The target is a nuclear transport factor 2 family protein from Rhizobium leguminosarum: MQSSAAAILERWSEAERRGSALDLLEVLADQFVGVGPVGFVLSRETWVARFADGWAYESLVLDDVTFRGAGDWRIGVGTVSQEGVFQGRRTEGRFRATFVLDIGHGKVVAIQFTPIAEPPKTVKT

The starting binder is a nanobody: QVQLQESGGGLVQAGGSLRLSCAVSGITFSGLAVYWYRQAPGKQRELVAIIGRRGNTIYADSAKGRFTISRDNTKNTVYLQMDNLKPEDTAVYYCNAPSGDSSYWGQGTQVTVSS

Co-folded model of the target and the binder:
Amino acid sequence: MQSSAAAILERWSEAERRGSALDLLEVLADQFVGVGPVGFVLSRETWVARFADGWAYESLVLDDVTFRGAGDWRIGVGTVSQEGVFQGRRTEGRFRATFVLDIGHGKVVAIQFTPIAEPPKTVKT
Amino acid sequence: QVQLQESGGGLVQAGGSLRLSCAVSGITFSGLAVYWYRQAPGKQRELVAIIGRRGNTIYADSAKGRFTISRDNTKNTVYLQMDNLKPEDTAVYYCNAPSGDSSYWGQGTQVTVSS
């Protein structure tokens, strides 16, 4: 059985995969804030406008998502693997993602993506 | 000082047409997506249409086939052509231009459709 938190994330990820601005506006809270993997801070409307500006997913996969929190709030942490096209240019990425969820209202309140990187190699003199 | 200024609202008979304008100043217009929203009394604000910086369009179901959003980058203006208007289209219409983590809103223009 999926939890309420997992159901909210499934609705978000399906809206993203389909490029559905209308479905995103429904699942994102009015006060939504997103932080992309480069560090830009985006309002709900800026996040949604990516699809009007030509972003399209070929795939979006969430793995290893764990939830924590109580009451009406949950924090989800997992791995997002995505492939997409922006105006003819293919891109791909793999990110650690943090989700802030209001399960009382069924909304995603915040998302942050961080690129997954290996630690720098130690240099010996 | 970013400003969005709506115009073109008014009273119209059902079945009629109006063209709304949203003039944008104080920011680079060619880099903006622009939304039209509307809000009827006692209702939540709802999406009408979106136009992307390159002209792609997205419409709410209530607007499809009757409304057309467009932009003229030489005039820094976004338009909403509303045809076959119905009394349920009566609302204050707002344009919105998000930029980063912020949004800029116009003051709204009243559209009233009489039956």

The site comprises helical target residues, including Glu45, Thr46, Ala52 and Asp53, a strand from Phe40 to Ser43, and nearby loops. Numbering runs sequentially along each chain, not by an antibody scheme. All structures are models, and every verdict on binding is a prediction drawn from them, not a measurement. Each step mutates the baseline, the best nanobody so far.

We begin in CDR3 with proline 98 to phenylalanine, serine 99 to isoleucine and serine 102 to aspartate. Pro98 rests against target Glu45 and Thr46, while both serines graze Thr46. Is this variant a tighter or a looser binder? Much looser, the model predicts, and it finds no reliable placement. A phenyl ring may crowd the helix, though any of the mutations could be responsible.

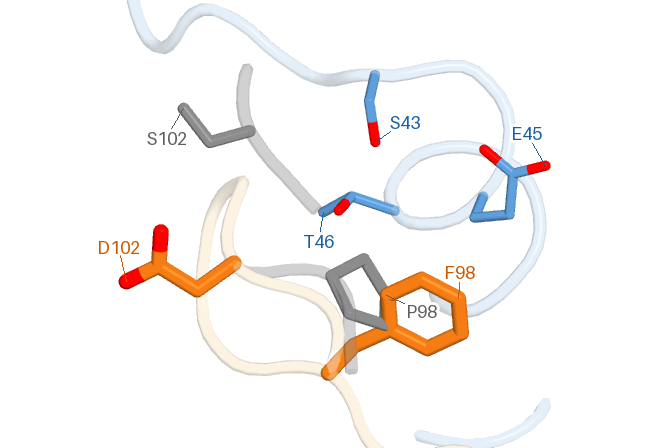
Proline 98 to phenylalanine and serine 102 to aspartate near target Ser43, Glu45 and Thr46, with old side chains gray, new ones orange and target residues blue. Each close-up shows one of several predicted models, with close polar atoms joined by dashes; the description keeps to bonds found in a majority of the models.

Take tyrosine 35 to valine, glycine 52 to proline, arginine 54 to serine and proline 98 to leucine. Tyr35, in CDR1, hydrogen-bonds to the backbone of target Glu45, which Pro98 also touches. In CDR2, Gly52 skims target Ala52 and Asp53, and Arg54 leans on target Gln87. Would these tighten or loosen the grip? Loosen it greatly, by prediction, leaving the pose uncertain. Disturbing all three loops may remove too much support.

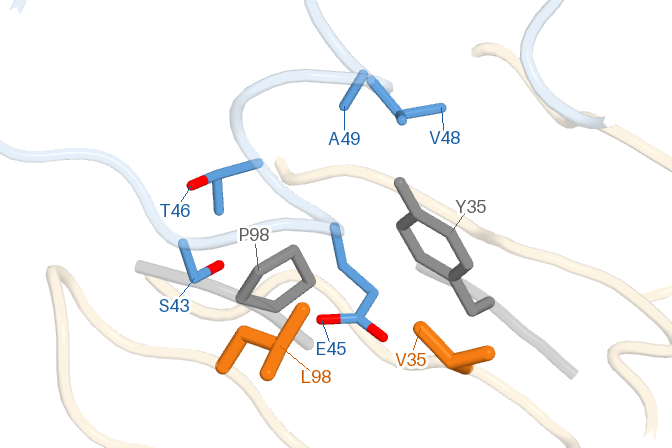
Proline 98 to leucine and tyrosine 35 to valine near target Glu45, Thr46 and Ala49.

Now try glycine 52 to phenylalanine, glycine 100 to leucine and serine 102 to threonine. Gly52 and Ser102 make only glancing contact, but Gly100's backbone hydrogen-bonds to target Ser43 and Thr46. Does the nanobody bind better? No, predicted binding is far worse, with no dependable complex. Each mutation adds bulk, and we cannot tell which matters.

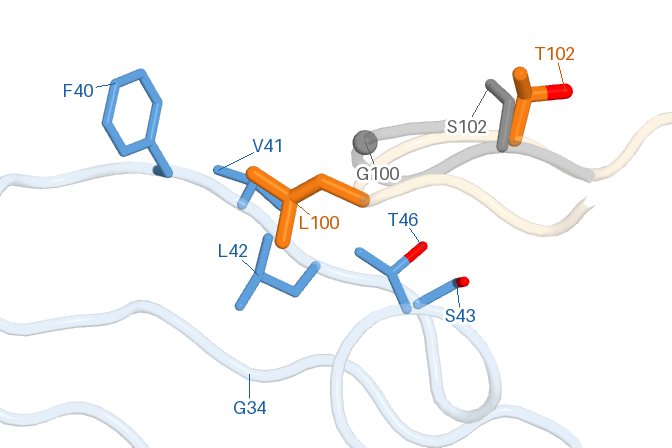
Glycine 100 to leucine and serine 102 to threonine, overlaid on the baseline pose near target Val41, Ser43 and Thr46.

Do glycine 52 to tryptophan and serine 99 to aspartate, at positions that just brush the target's helix, strengthen binding? No, computed binding is much weaker, and no convincing pose emerges. Light contact need not mean spare room: a glycine may lie too close to its neighbors to be replaced by an indole ring.

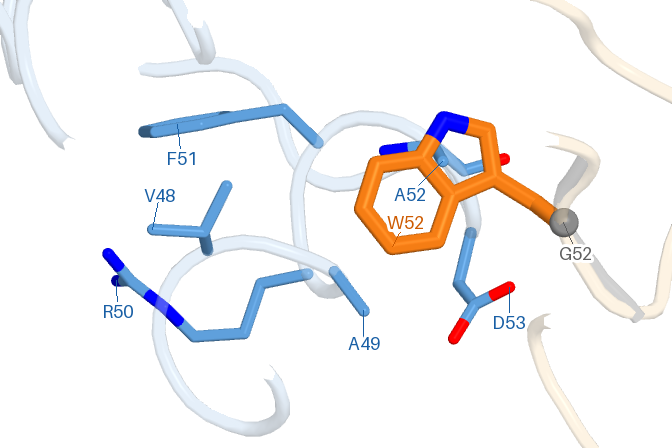
Glycine 52 to tryptophan, overlaid on the baseline pose near target Ala49, Ala52 and Asp53.

Consider tyrosine 35 to isoleucine, proline 98 to alanine and serine 99 to glutamine, all facing target Glu45 or Thr46. Is the result tighter or looser? Far tighter in the prediction, so it becomes the baseline. Ile35 loses the tyrosine's hydrogen bond but still touches Glu45, Ala98 keeps the proline's contacts, and Gln99's backbone bonds to Thr46. The binder's Ser102 gains a backbone bond to target Ser43, its Asn96 meets Glu45, and its Tyr37 meets target Leu25. Removing proline's ring may let CDR3 settle, although the credit belongs to the whole set.

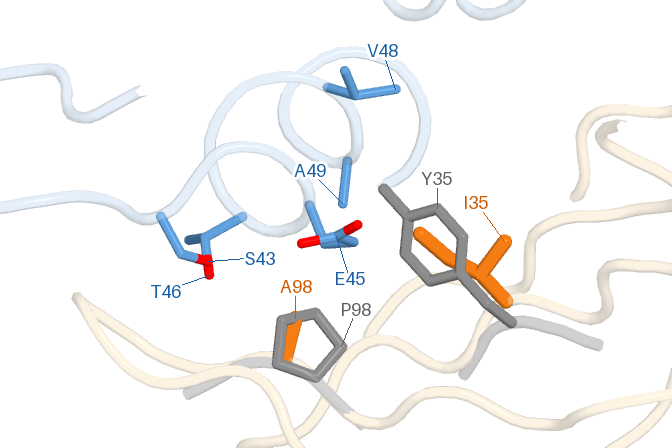
Proline 98 to alanine and tyrosine 35 to isoleucine near target Glu45, Thr46 and Ala49.

Next come glycine 31 to aspartate, alanine 33 to valine, isoleucine 35 to tyrosine and glutamine 99 to arginine. Gly31 has no lasting contact, Ala33 grazes target Ala49, and Ile35 and Gln99 hold target Glu45 and Thr46. Would the grip tighten or loosen? Neither, the model suggests, and the baseline stays. Val33 presses against Ala49, and Tyr35 bonds to the backbones of Glu45 and Ala49. But the new bonds from positions 99 and 102 vanish, so gains and losses plausibly cancel.

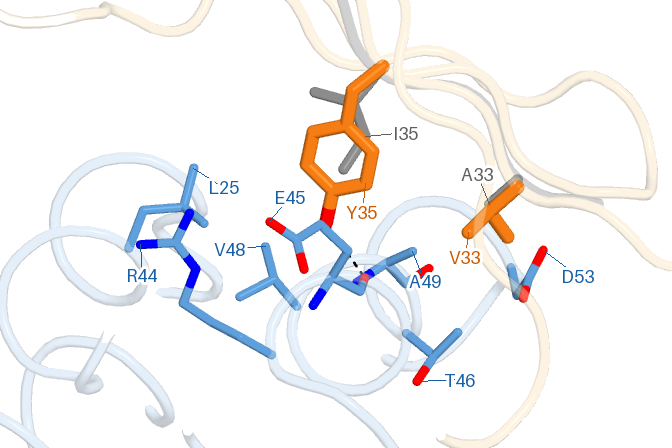
Isoleucine 35 to tyrosine and alanine 33 to valine near target Glu45, Val48 and Ala49.

Asn56 skims target Ala52 and Gly54, while Asp101 pairs backbone to backbone with target Val41. Is binding better with asparagine 56 to tryptophan and aspartate 101 to tyrosine? No, it is predicted to be far worse, without a trustworthy pose. The rings may fit poorly, or the lost charge may matter.

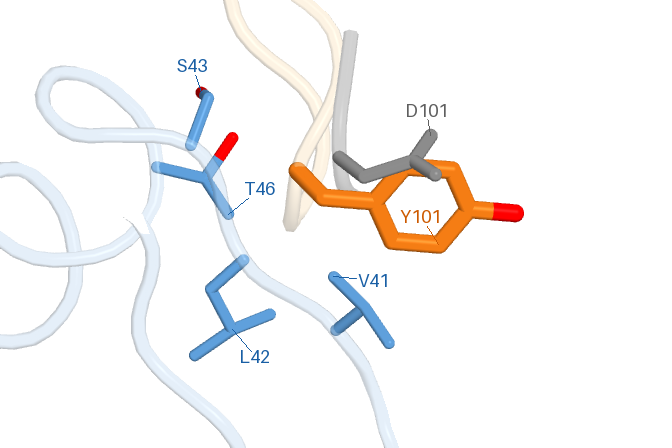
Aspartate 101 to tyrosine, overlaid on the baseline pose near target Val41, Leu42 and Ser43.

Suppose we make arginine 54 to glutamate, isoleucine 58 to asparagine and aspartate 101 to glutamine. Arg54 now hydrogen-bonds to target Gln87, Ile58 covers target Ala21, Phe51 and Ala52, and Asp101 holds the target's strand. Does binding strengthen? No, it weakens sharply in the model, which cannot place the nanobody securely. Asparagine probably suits that hydrophobic patch poorly, and glutamate may repel target Asp53.

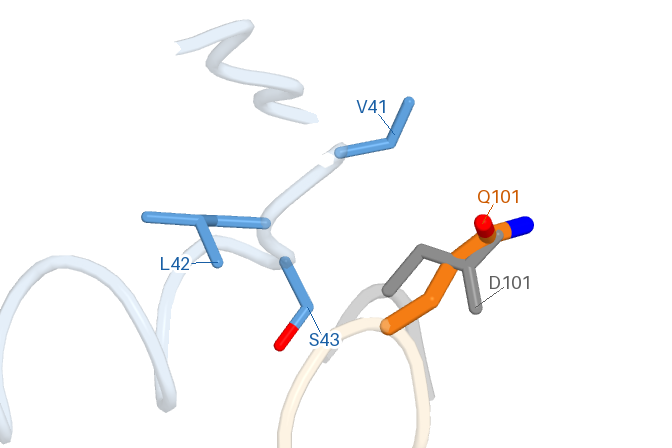
Aspartate 101 to glutamine near target Val41, Leu42 and Ser43.

What of isoleucine 35 to tyrosine, glycine 52 to asparagine, arginine 54 to threonine and glycine 100 to serine? The old residues meet target Glu45, Ala52, Gln87 and Ser43, respectively, so is the variant tighter or looser? Much looser, by computation, with its position unresolved. Tyr35 has already been tolerated, so suspicion falls on the other three.

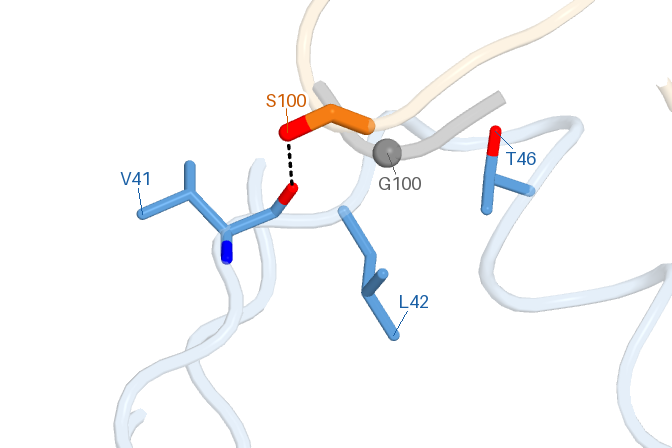
Glycine 100 to serine near target Val41, Leu42 and Thr46.

Try isoleucine 50 to phenylalanine, asparagine 56 to methionine, alanine 98 to lysine and aspartate 101 to leucine. Ile50 and Asn56 lightly touch target Ala52, Ala98 sits against target Glu45 and Thr46, and Asp101 against target Val41. Would these tighten or loosen the grip? The prediction is a far looser grip and no settled pose. Lysine might seem a natural partner for Glu45, but it may not fit where alanine does.

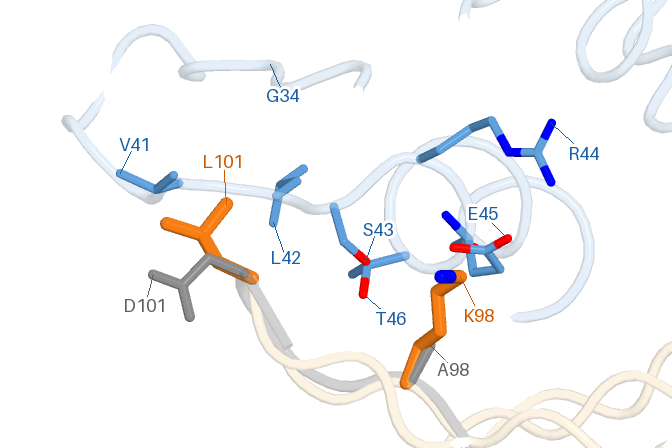
Aspartate 101 to leucine and alanine 98 to lysine, overlaid on the baseline pose near target Val41, Glu45 and Thr46.

Here we make glycine 52 to leucine, arginine 54 to aspartate and serine 102 to valine. Gly52 borders target Asp53, Arg54 bonds to target Gln87, and Ser102 to target Ser43. Does the nanobody bind better? No, far worse in the model, which offers no credible arrangement. Crowding at 52 and an acid near Asp53 are again plausible causes.

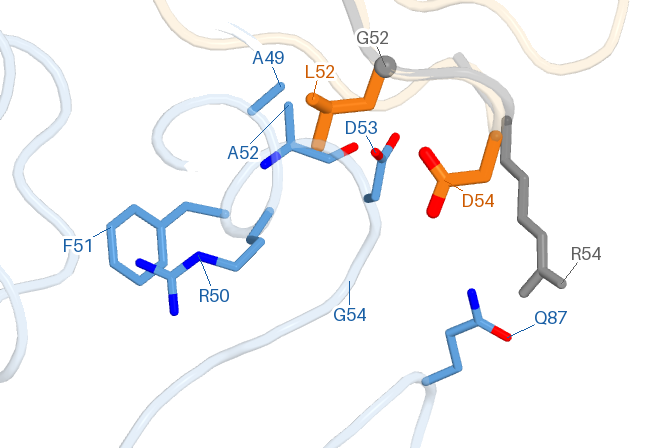
Glycine 52 to leucine and arginine 54 to aspartate, overlaid on the baseline pose near target Ala52, Asp53 and Gln87.

Ile35 lies against target Glu45, and Ser103, in CDR3, hydrogen-bonds to it. Do isoleucine 35 to proline and serine 103 to glutamate strengthen binding? No, expected binding falls steeply, and the pose is in doubt. Glutamate would put like charges together, while proline may distort the nanobody's own strand.

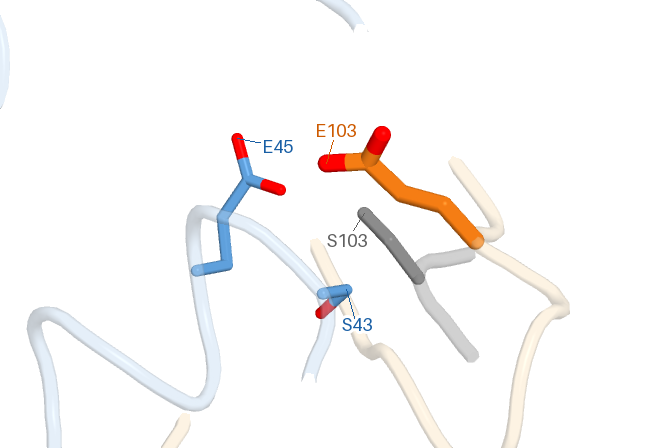
Serine 103 to glutamate, overlaid on the baseline pose near target Ser43 and Glu45.

Consider asparagine 56 to leucine, at the fringe of target Ala52, with aspartate 101 to glutamate, alongside target Val41. Is this variant tighter or looser? Tighter, the model predicts, and it becomes the baseline. Leu56 packs against Ala52, and Glu101 preserves the aspartate's contacts and charge, though the binder's Arg53 loses a backbone bond to target Asp53. Better hydrophobic contact could explain the gain, but neither mutation is tested alone.

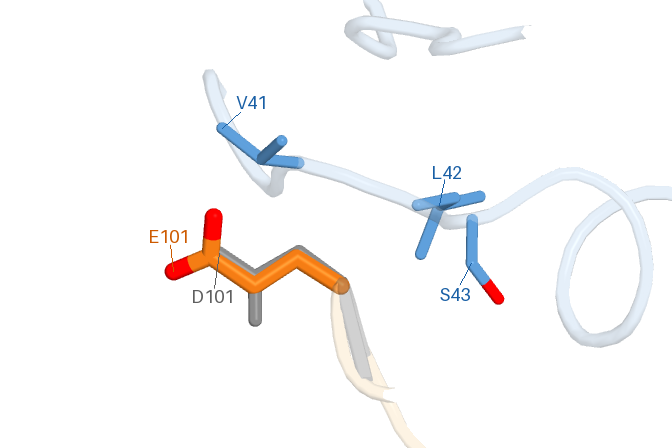
Aspartate 101 to glutamate near target Val41, Leu42 and Ser43.

Now combine glycine 31 to leucine, isoleucine 35 to tyrosine, glutamine 99 to tyrosine and glycine 100 to leucine. Gly31 stands clear of the target, Ile35 touches target Glu45, and the other two bond through their backbones to target Thr46, Gly100 also to Ser43. Would the grip tighten or loosen? Tighten, by prediction, and all four are carried forward. Leu31 makes no stable contact, while Tyr99 and Leu100 keep the backbone bonds. Tyr35 bonds to the backbones of target Glu45 and Ala49 and also reaches Val48. Having its extra bonds without sacrificing those of CDR3 may be the advantage. Notice that Leu100 is acceptable here, so its partners or setting probably explain its earlier result.

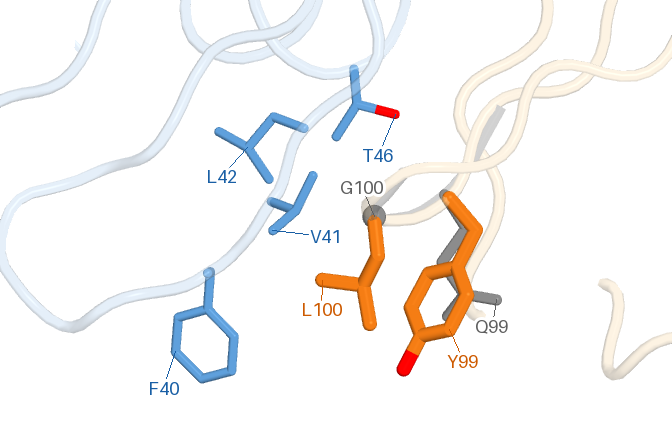
Glycine 100 to leucine and glutamine 99 to tyrosine near target Phe40, Val41, Leu42 and Thr46.

Take glycine 52 to asparagine, leucine 56 to phenylalanine and isoleucine 58 to valine. Gly52 grazes target Ala52, Leu56 covers it and Asp53, and Ile58 spans target Ala21, Phe51 and Ala52. Is binding better? No, it is computed to be far worse, with no firm placement. Even modest swaps may spoil this packing, though replacing Gly52 could suffice.

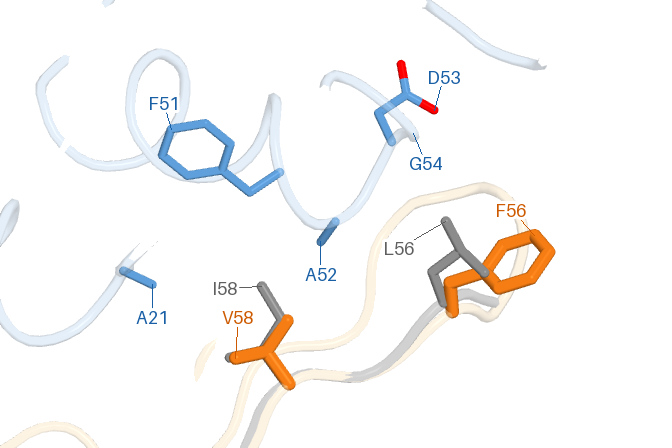
Leucine 56 to phenylalanine and isoleucine 58 to valine, overlaid on the baseline pose near target Ala21, Phe51 and Ala52.

Ala98 nestles against target Glu45 and Thr46, and Leu100's backbone holds target Ser43 and Thr46. Do alanine 98 to lysine and leucine 100 to glutamine strengthen binding? No, predicted binding is much weaker, and the complex is poorly defined. As before, a long side chain at 98 may push the loop away, although glutamine could contribute.

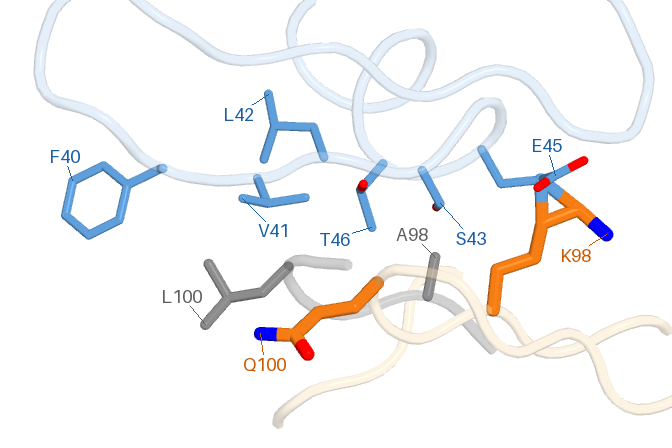
Leucine 100 to glutamine and alanine 98 to lysine near target Ser43, Glu45 and Thr46.

The best design, confidently modeled and predicted to bind far better than the start, carries the mutations Leu31, Leu56, Ala98, Tyr99, Leu100 and Glu101, with Tyr35 restored: QVQLQESGGGLVQAGGSLRLSCAVSGITFSLLAVYWYRQAPGKQRELVAIIGRRGLTIYADSAKGRFTISRDNTKNTVYLQMDNLKPEDTAVYYCNAAYLESSYWGQGTQVTVSS

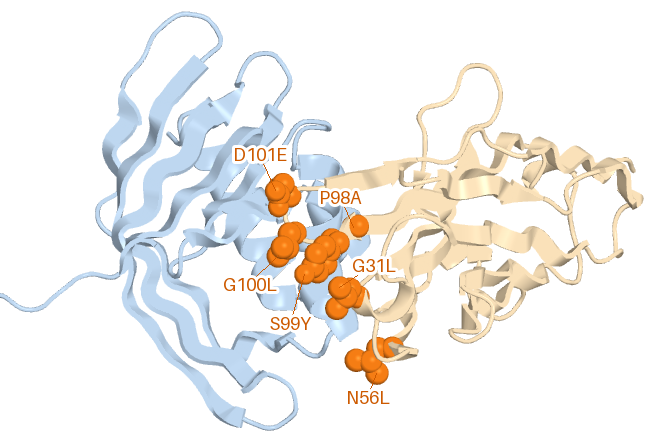
The whole final complex, with the target pale blue, the binder pale orange and side chains that differ from the start as orange spheres.

So what does this target want? The predictions favor a CDR3 whose backbone, from 99 to 102, bonds to target Val41, Ser43 and Thr46, with a small residue at 98 and an acidic one at 101. Target Glu45 is surrounded by the binder's Tyr35, Tyr37, Asn96 and Ser103, although isoleucine also serves at 35. In CDR2, the models favor aliphatic Leu56 and Ile58 over target Ala52, with Arg53 and Arg54 forming salt bridges to target Asp53.

They disfavor replacing the binder's Gly52, Arg54 or Ser102, putting bulk at 98 or aromatic rings at 56, and adding acids at 54 or 103, near the target's own. Since every step changes several residues, these preferences remain inferences from combinations.